Biochemist: How does a nanobody grip a site made of exposed strands, where backbone groups need hydrogen-bond partners and greasy side chains need cover? The target is an EfeO-type cupredoxin-like domain-containing protein from Actinomycetes.

Target: MKPGAMVTVVNQDPVAHTVTAESGSGFDSGTINGNASGMFTAPTTPGTYRYICIFHSQMHGVLTVSP

Starting nanobody: EVQLVESGGGLVQPGGSLRLSCAASGRTSSLGGMAWFRQAPGQEREFVAGINLIDGRTLYADSVRGRFTNSRDNSKNTLYLQMNSLRAEDTAVYYCAANPPLVIRRGGFYEGDYYWGQGTLVTVSS

Modelled complex:
Amino acid sequence: MKPGAMVTVVNQDPVAHTVTAESGSGFDSGTINGNASGMFTAPTTPGTYRYICIFHSQMHGVLTVSP
Amino acid sequence: EVQLVESGGGLVQPGGSLRLSCAASGRTSSLGGMAWFRQAPGQEREFVAGINLIDGRTLYADSVRGRFTNSRDNSKNTLYLQMNSLRAEDTAVYYCAANPPLVIRRGGFYEGDYYWGQGTLVTVSS
Repeated sequence: MKPGAMVTVVNQDPVAHTVTAESGSGFDSGTINGNASGMFTAPTTPGTYRYICIFHSQMHGVLTVSP
Repeated sequence: EVQLVESGGGLVQPGGSLRLSCAASGRTSSLGGMAWFRQAPGQEREFVAGINLIDGRTLYADSVRGRFTNSRDNSKNTLYLQMNSLRAEDTAVYYCAANPPLVIRRGGFYEGDYYWGQGTLVTVSS
């Protein structure tokens, strides 16, 4: 995705989740309740960014931001 | 697969208006977001405006806030960019982009590919 792009998040689980960057200066969707949607803004600096759900730390992913 | 076709670009005087269209076709029901980006000669492609296709929320770059408006026709899978009060610095190739949402399912994160159109040129010049 491109720097600063909006990312739509759809939570299809019945429980709440987040999309939260591990780096502390990254993105955070906030709480997305079960069966709801949310969004976050991608970082402005190209790179790869690890993220988690703060409620379920075993849930993790990687966001790739390309110039 | 999704295909995106931009239209509506052209030459306009400073202070004028244009409306860009982006028609999406193919497996469009899987999309979660659509957006406009622009690229001026010698510049990086920059975000202009986006829309969350699930809840309708919009986001604008600071440089266009109050002048540009995103909207869509729910029945036609078409994204519009209404550009008002155009300035010379708005001159660029405007690209439509679309993506499936980041999906959370069964305790996991799932991402899909980003789709791009070919671009439509907007020139703001007296």

Structural biologist: All structures and binding effects here are predictions, not laboratory measurements. Numbering is sequential along each chain, not by an antibody scheme. The binder's CDR3 loop pairs backbone to backbone with target T8, V10 and Q12, while CDR2 covers target M6.

Biochemist: For the first round, rate V103->Y + F109->W in the binder.

Structural biologist: Harmful, the model predicts. In CDR3, V103 lay against target Q12, and F109 against a largely hydrophobic patch including V19, Y51 and M59. No reliable pose remains, and either larger ring could be responsible. The start remains the working design.

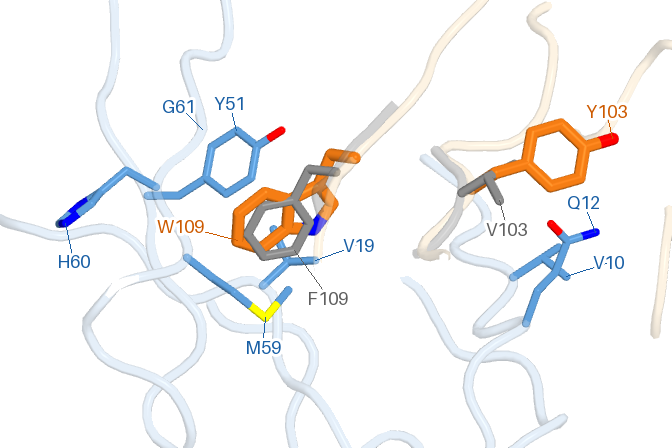
V103->Y + F109->W near target Q12, Y51 and M59, with old side chains gray, new ones orange and target residues blue. Only one of the repeated predictions is pictured each time, with dashes for its possible hydrogen bonds; the text counts only contacts that most of the models share.

Biochemist: Does G33->M + G108->N strengthen, weaken or preserve binding?

Structural biologist: Roughly preserves it, by this estimate. In CDR1, G33 grazed target T8, whereas methionine packs against target M6. CDR3 position 108 only brushes target M59 either way. The added packing brings no net gain, and neither replacement stays.

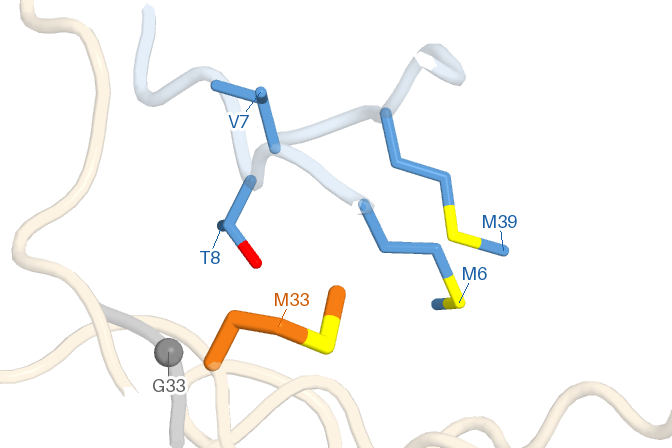
G33->M near target M6 and T8.

Biochemist: Does G50->L + R106->A reduce the binder's hold?

Structural biologist: Yes, the predicted hold falls sharply, so both are dropped. CDR2's G50 skimmed target M6, and the backbone of CDR3's R106 hydrogen-bonded to target D13. Leucine may not fit, but without a credible pose that is conjecture.

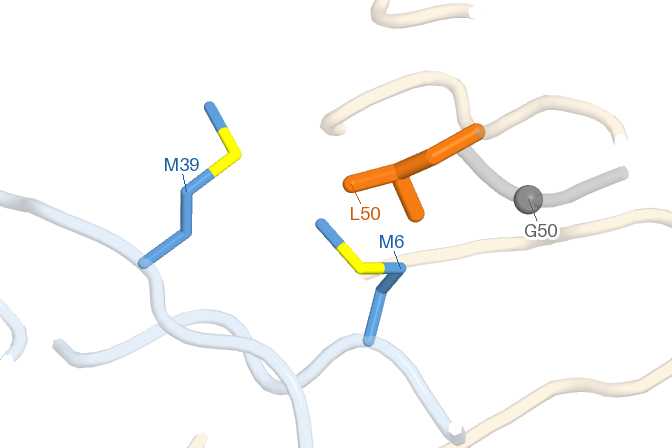
G50->L near target M6 and M39.

Biochemist: Is binding lost with G33->A + F109->W?

Structural biologist: No, it's predicted to stay about level, and neither is adopted. Alanine just reaches target M6 and T8. Tryptophan covers phenylalanine's patch and adds a hydrogen bond to target H60's backbone. That tolerance suggests V103->Y was the problem in round one.

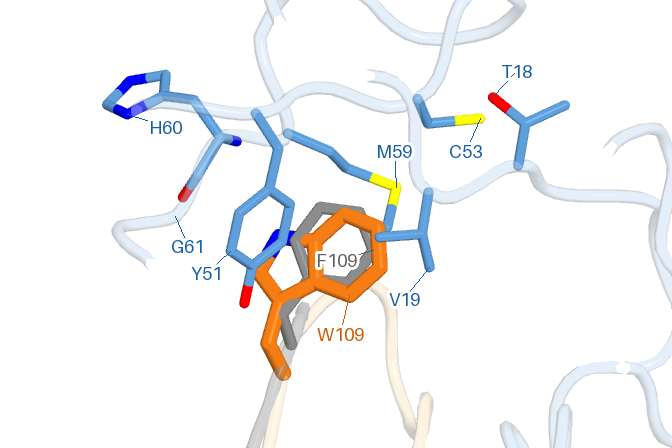
F109->W near target V19, Y51, M59 and H60.

Biochemist: Rate R106->G + G112->S.

Structural biologist: Beneficial, by the prediction, so this becomes the working design. The bond to target D13 survives because it uses the binder's backbone. CDR3 position 112 has no steady contact before or after, while framework F47 gains packing on target M6. Glycine may ease the loop's turn, though the credit can't be divided.

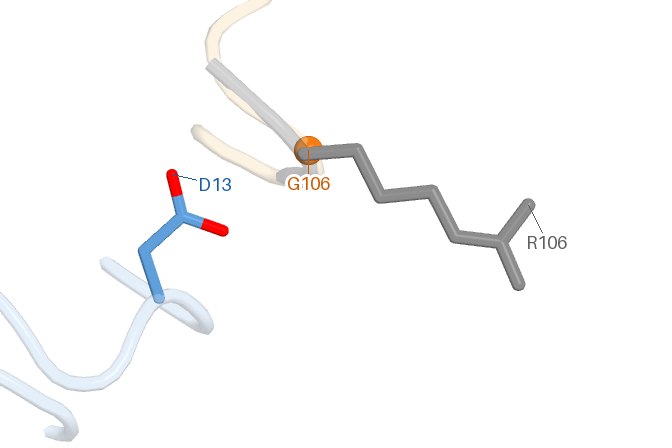
R106->G beside target D13.

Biochemist: What's your estimate for P101->G + L102->Y?

Structural biologist: Much weaker predicted binding, so we keep neither. In CDR3, P101 rested on target T8 and V10, while L102 paired with their backbones and packed against V9 and F40. The pose becomes uncertain, perhaps because glycine loosens this segment or tyrosine crowds it.

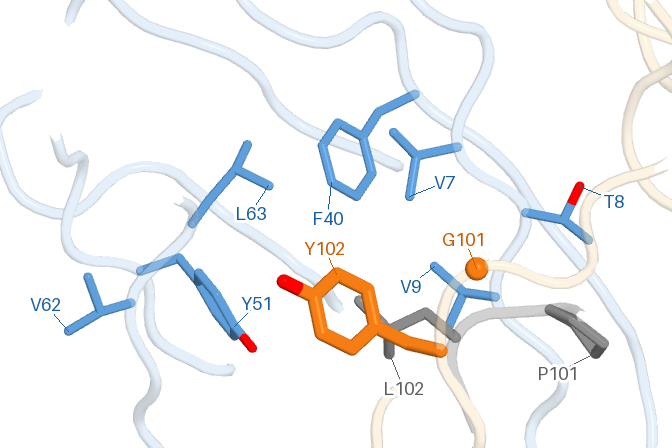
P101->G + L102->Y near target T8, V9 and F40.

Biochemist: Does I51->N + L102->I loosen the hold?

Structural biologist: Yes, greatly, in the model, and both are discarded. CDR2's I51 hardly reached target M6, and no dependable pose survives. Asparagine might unsettle the nanobody's core, or isoleucine's earlier branch might fit poorly against the target strand.

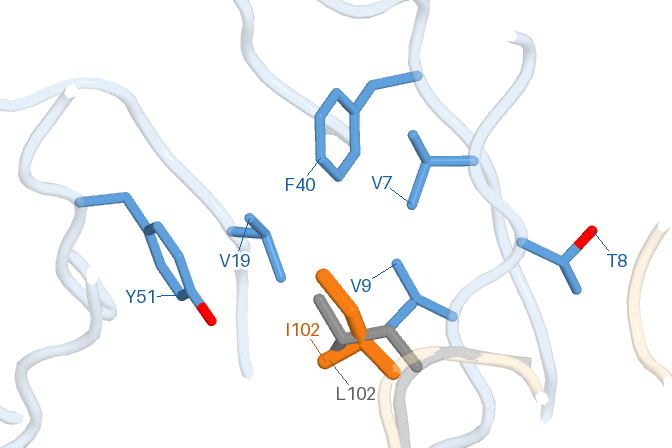
L102->I near target V9, V19 and F40.

Biochemist: Is binding lost with M34->L + P100->V?

Structural biologist: No, a gain is predicted, and both join the working design. Neither position, in CDR1 and CDR3 respectively, steadily touches the target before or after. Yet binder N99 now bonds to target T8's backbone, and binder L102 reaches target V19 and Y51, while CDR2 loses some packing. I infer that the loops settle differently.

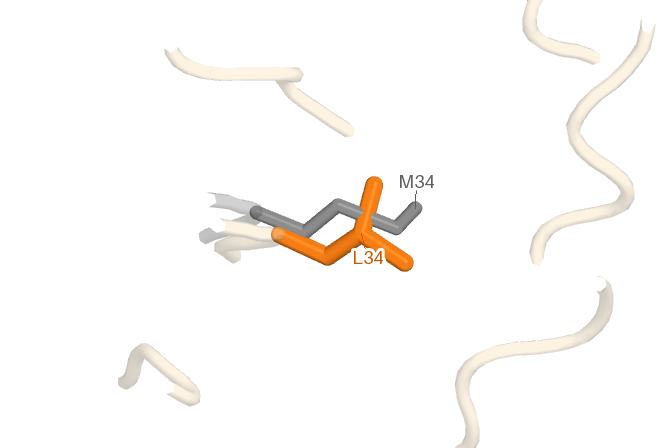
M34->L, with no target residue close enough to draw.

Biochemist: Rate L59->M + G108->S.

Structural biologist: About neutral, as computed, so the working design stands. In CDR2, leucine covered target M6, and the longer methionine also reaches M39 and T41. Serine, like glycine, merely grazes target M59. Wider coverage doesn't necessarily pay.

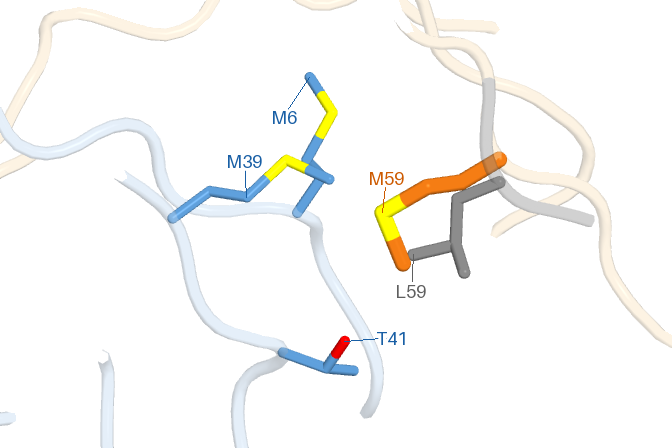
L59->M near target M6, M39 and T41.

Biochemist: Does G106->A + F109->L strengthen, weaken or preserve binding?

Structural biologist: Weakens it, by this estimate, and both are set aside. Alanine keeps the backbone bond to target D13. Leucine retains target Y51, M59 and H60 but loses V19, I52 and C53, suggesting it underfills the patch. Alanine may contribute too.

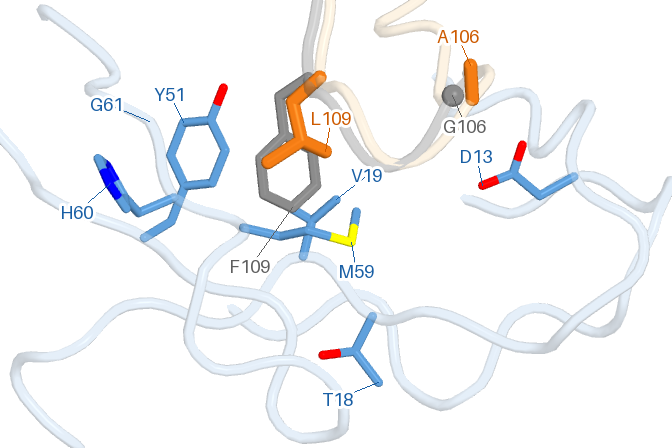
G106->A + F109->L near target D13, V19, Y51 and M59.

Biochemist: Does R57->F + L102->W reduce the hold?

Structural biologist: Yes, the modelled hold is reduced, so neither stays. CDR2's arginine lay along target M39, which phenylalanine scarcely meets. Tryptophan keeps the strand pairing and reaches target M1, V7 and L63, but loses V19. Binder G32 also loses its bond to target T8, so the bulky ring may shift the fit.

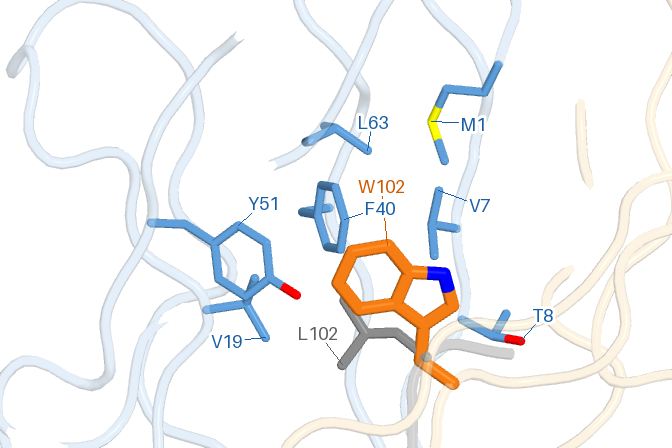
L102->W near target M1, V7, F40 and L63.

Biochemist: Is binding lost with L59->I + P101->F?

Structural biologist: Yes, predicted binding declines steeply, and both are dropped. Binder L59 covered target M6, and P101 sat on T8 and V10, but now no pose is trustworthy. Both pairs that replace P101 fare badly, hinting that its compact, rigid ring matters.

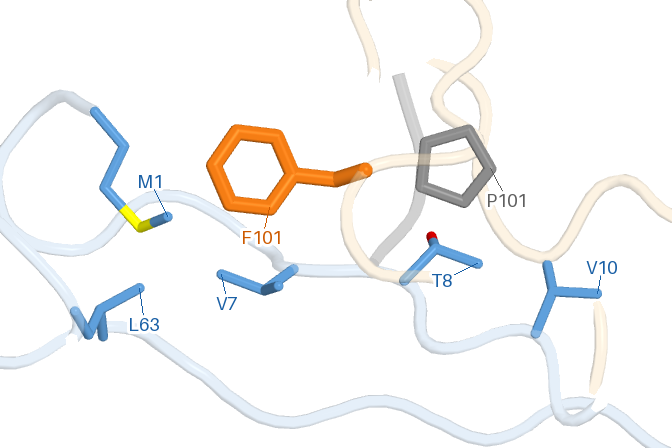
P101->F near target T8 and V10.

Biochemist: Rate G106->R + F109->T.

Structural biologist: Very harmful, the model says, so we keep neither. Arginine preserves the backbone bond to target D13. Threonine hydrogen-bonds to target Y51 but abandons the rest of the patch, probably a poor trade for hydrophobic cover. Restoring arginine may also undo some of the earlier gain.

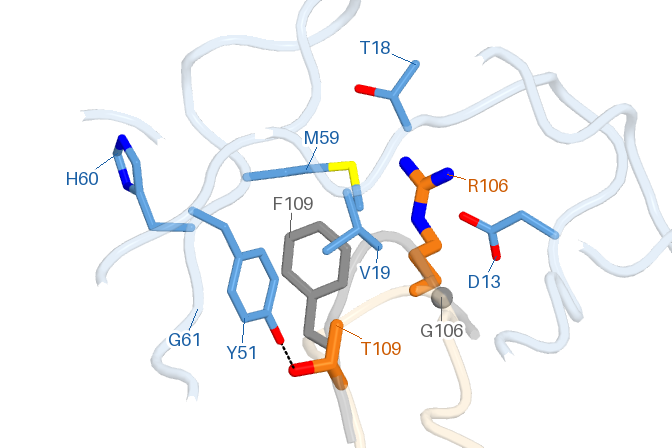
G106->R + F109->T near target D13, Y51 and M59.

Biochemist: What's your estimate for G32->N + G106->E?

Structural biologist: Far weaker predicted binding, and both are discarded. The glycines made backbone bonds, CDR1's G32 to target T8 and G106 to target D13. No convincing pose remains. Glutamate might repel D13, or either position might favor glycine's backbone freedom.

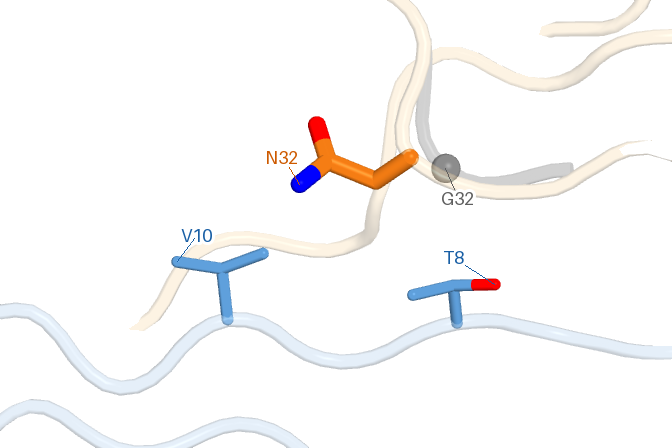
G32->N near target T8 and V10.

Biochemist: Does V103->W + G106->H loosen the hold?

Structural biologist: Yes, the computed hold drops sharply, leaving the working design unchanged. Tryptophan keeps valine's contact with target Q12 and adds V10, and histidine retains the backbone bond to target D13. These contacts don't explain the decline.

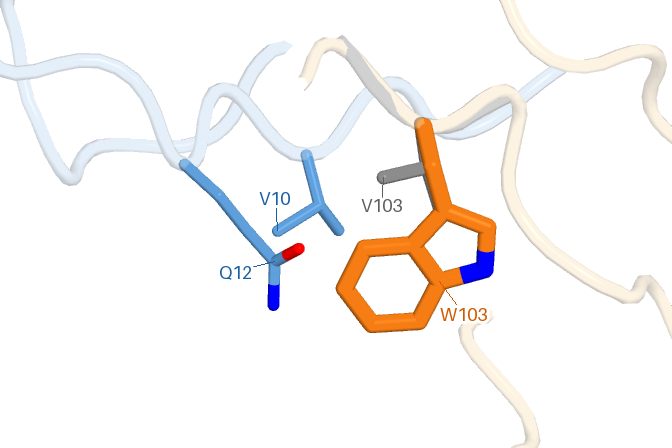
V103->W near target V10 and Q12.

Biochemist: Is binding lost with D55->N + G107->S?

Structural biologist: No, it's predicted to improve, and both are kept. CDR2's D55 had no steady contact, while asparagine brushes target S37. In CDR3, serine keeps glycine's backbone bond to target D13 and adds packing against target M59. Binder N52 gains hydrogen bonds to target S37 and the G38 backbone, though binder G32 loses its bond to target T8. Either replacement could be helping.

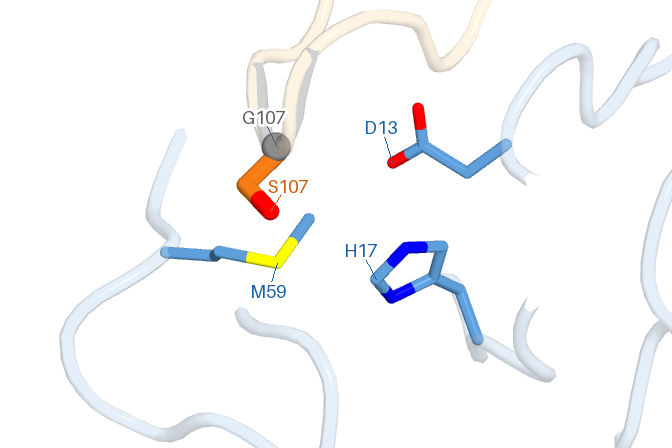
G107->S near target D13, H17 and M59.

Biochemist: Which design is best overall?

Structural biologist: That one, carrying M34->L + D55->N + P100->V + R106->G + G107->S + G112->S. It has a confidently modelled interface and far better predicted binding than the start.

Final nanobody: EVQLVESGGGLVQPGGSLRLSCAASGRTSSLGGLAWFRQAPGQEREFVAGINLINGRTLYADSVRGRFTNSRDNSKNTLYLQMNSLRAEDTAVYYCAANVPLVIRGSGFYESDYYWGQGTLVTVSS

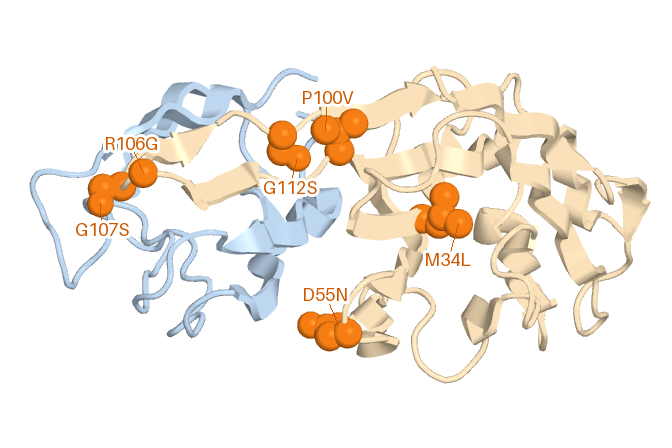
The final complex, with the target pale blue, the binder pale orange and side chains differing from the start as orange spheres.

Biochemist: So what does this target want?

Structural biologist: The predictions favor a CDR3 that pairs with the target's T8 to Q12 stretch through binder L102 and I104, whose aliphatic side chains cover target V9 and its neighbors. They favor proline at binder 101, compact valine at 103, and an aromatic at 109 over target V19, Y51 and M59. Target D13 is held by backbone bonds, with glycine at binder 106 and serine at 107 in the best combination. Binder F47 and L59 give hydrophobic cover to target M6, and binder N52 supplies a polar partner for target S37.

They argue against large rings at binder 101 to 103, smaller side chains at 109, and replacing G106, although paired replacements leave individual blame uncertain. Extra contacts alone are a poor guide, and positions that never steadily touch the target can matter.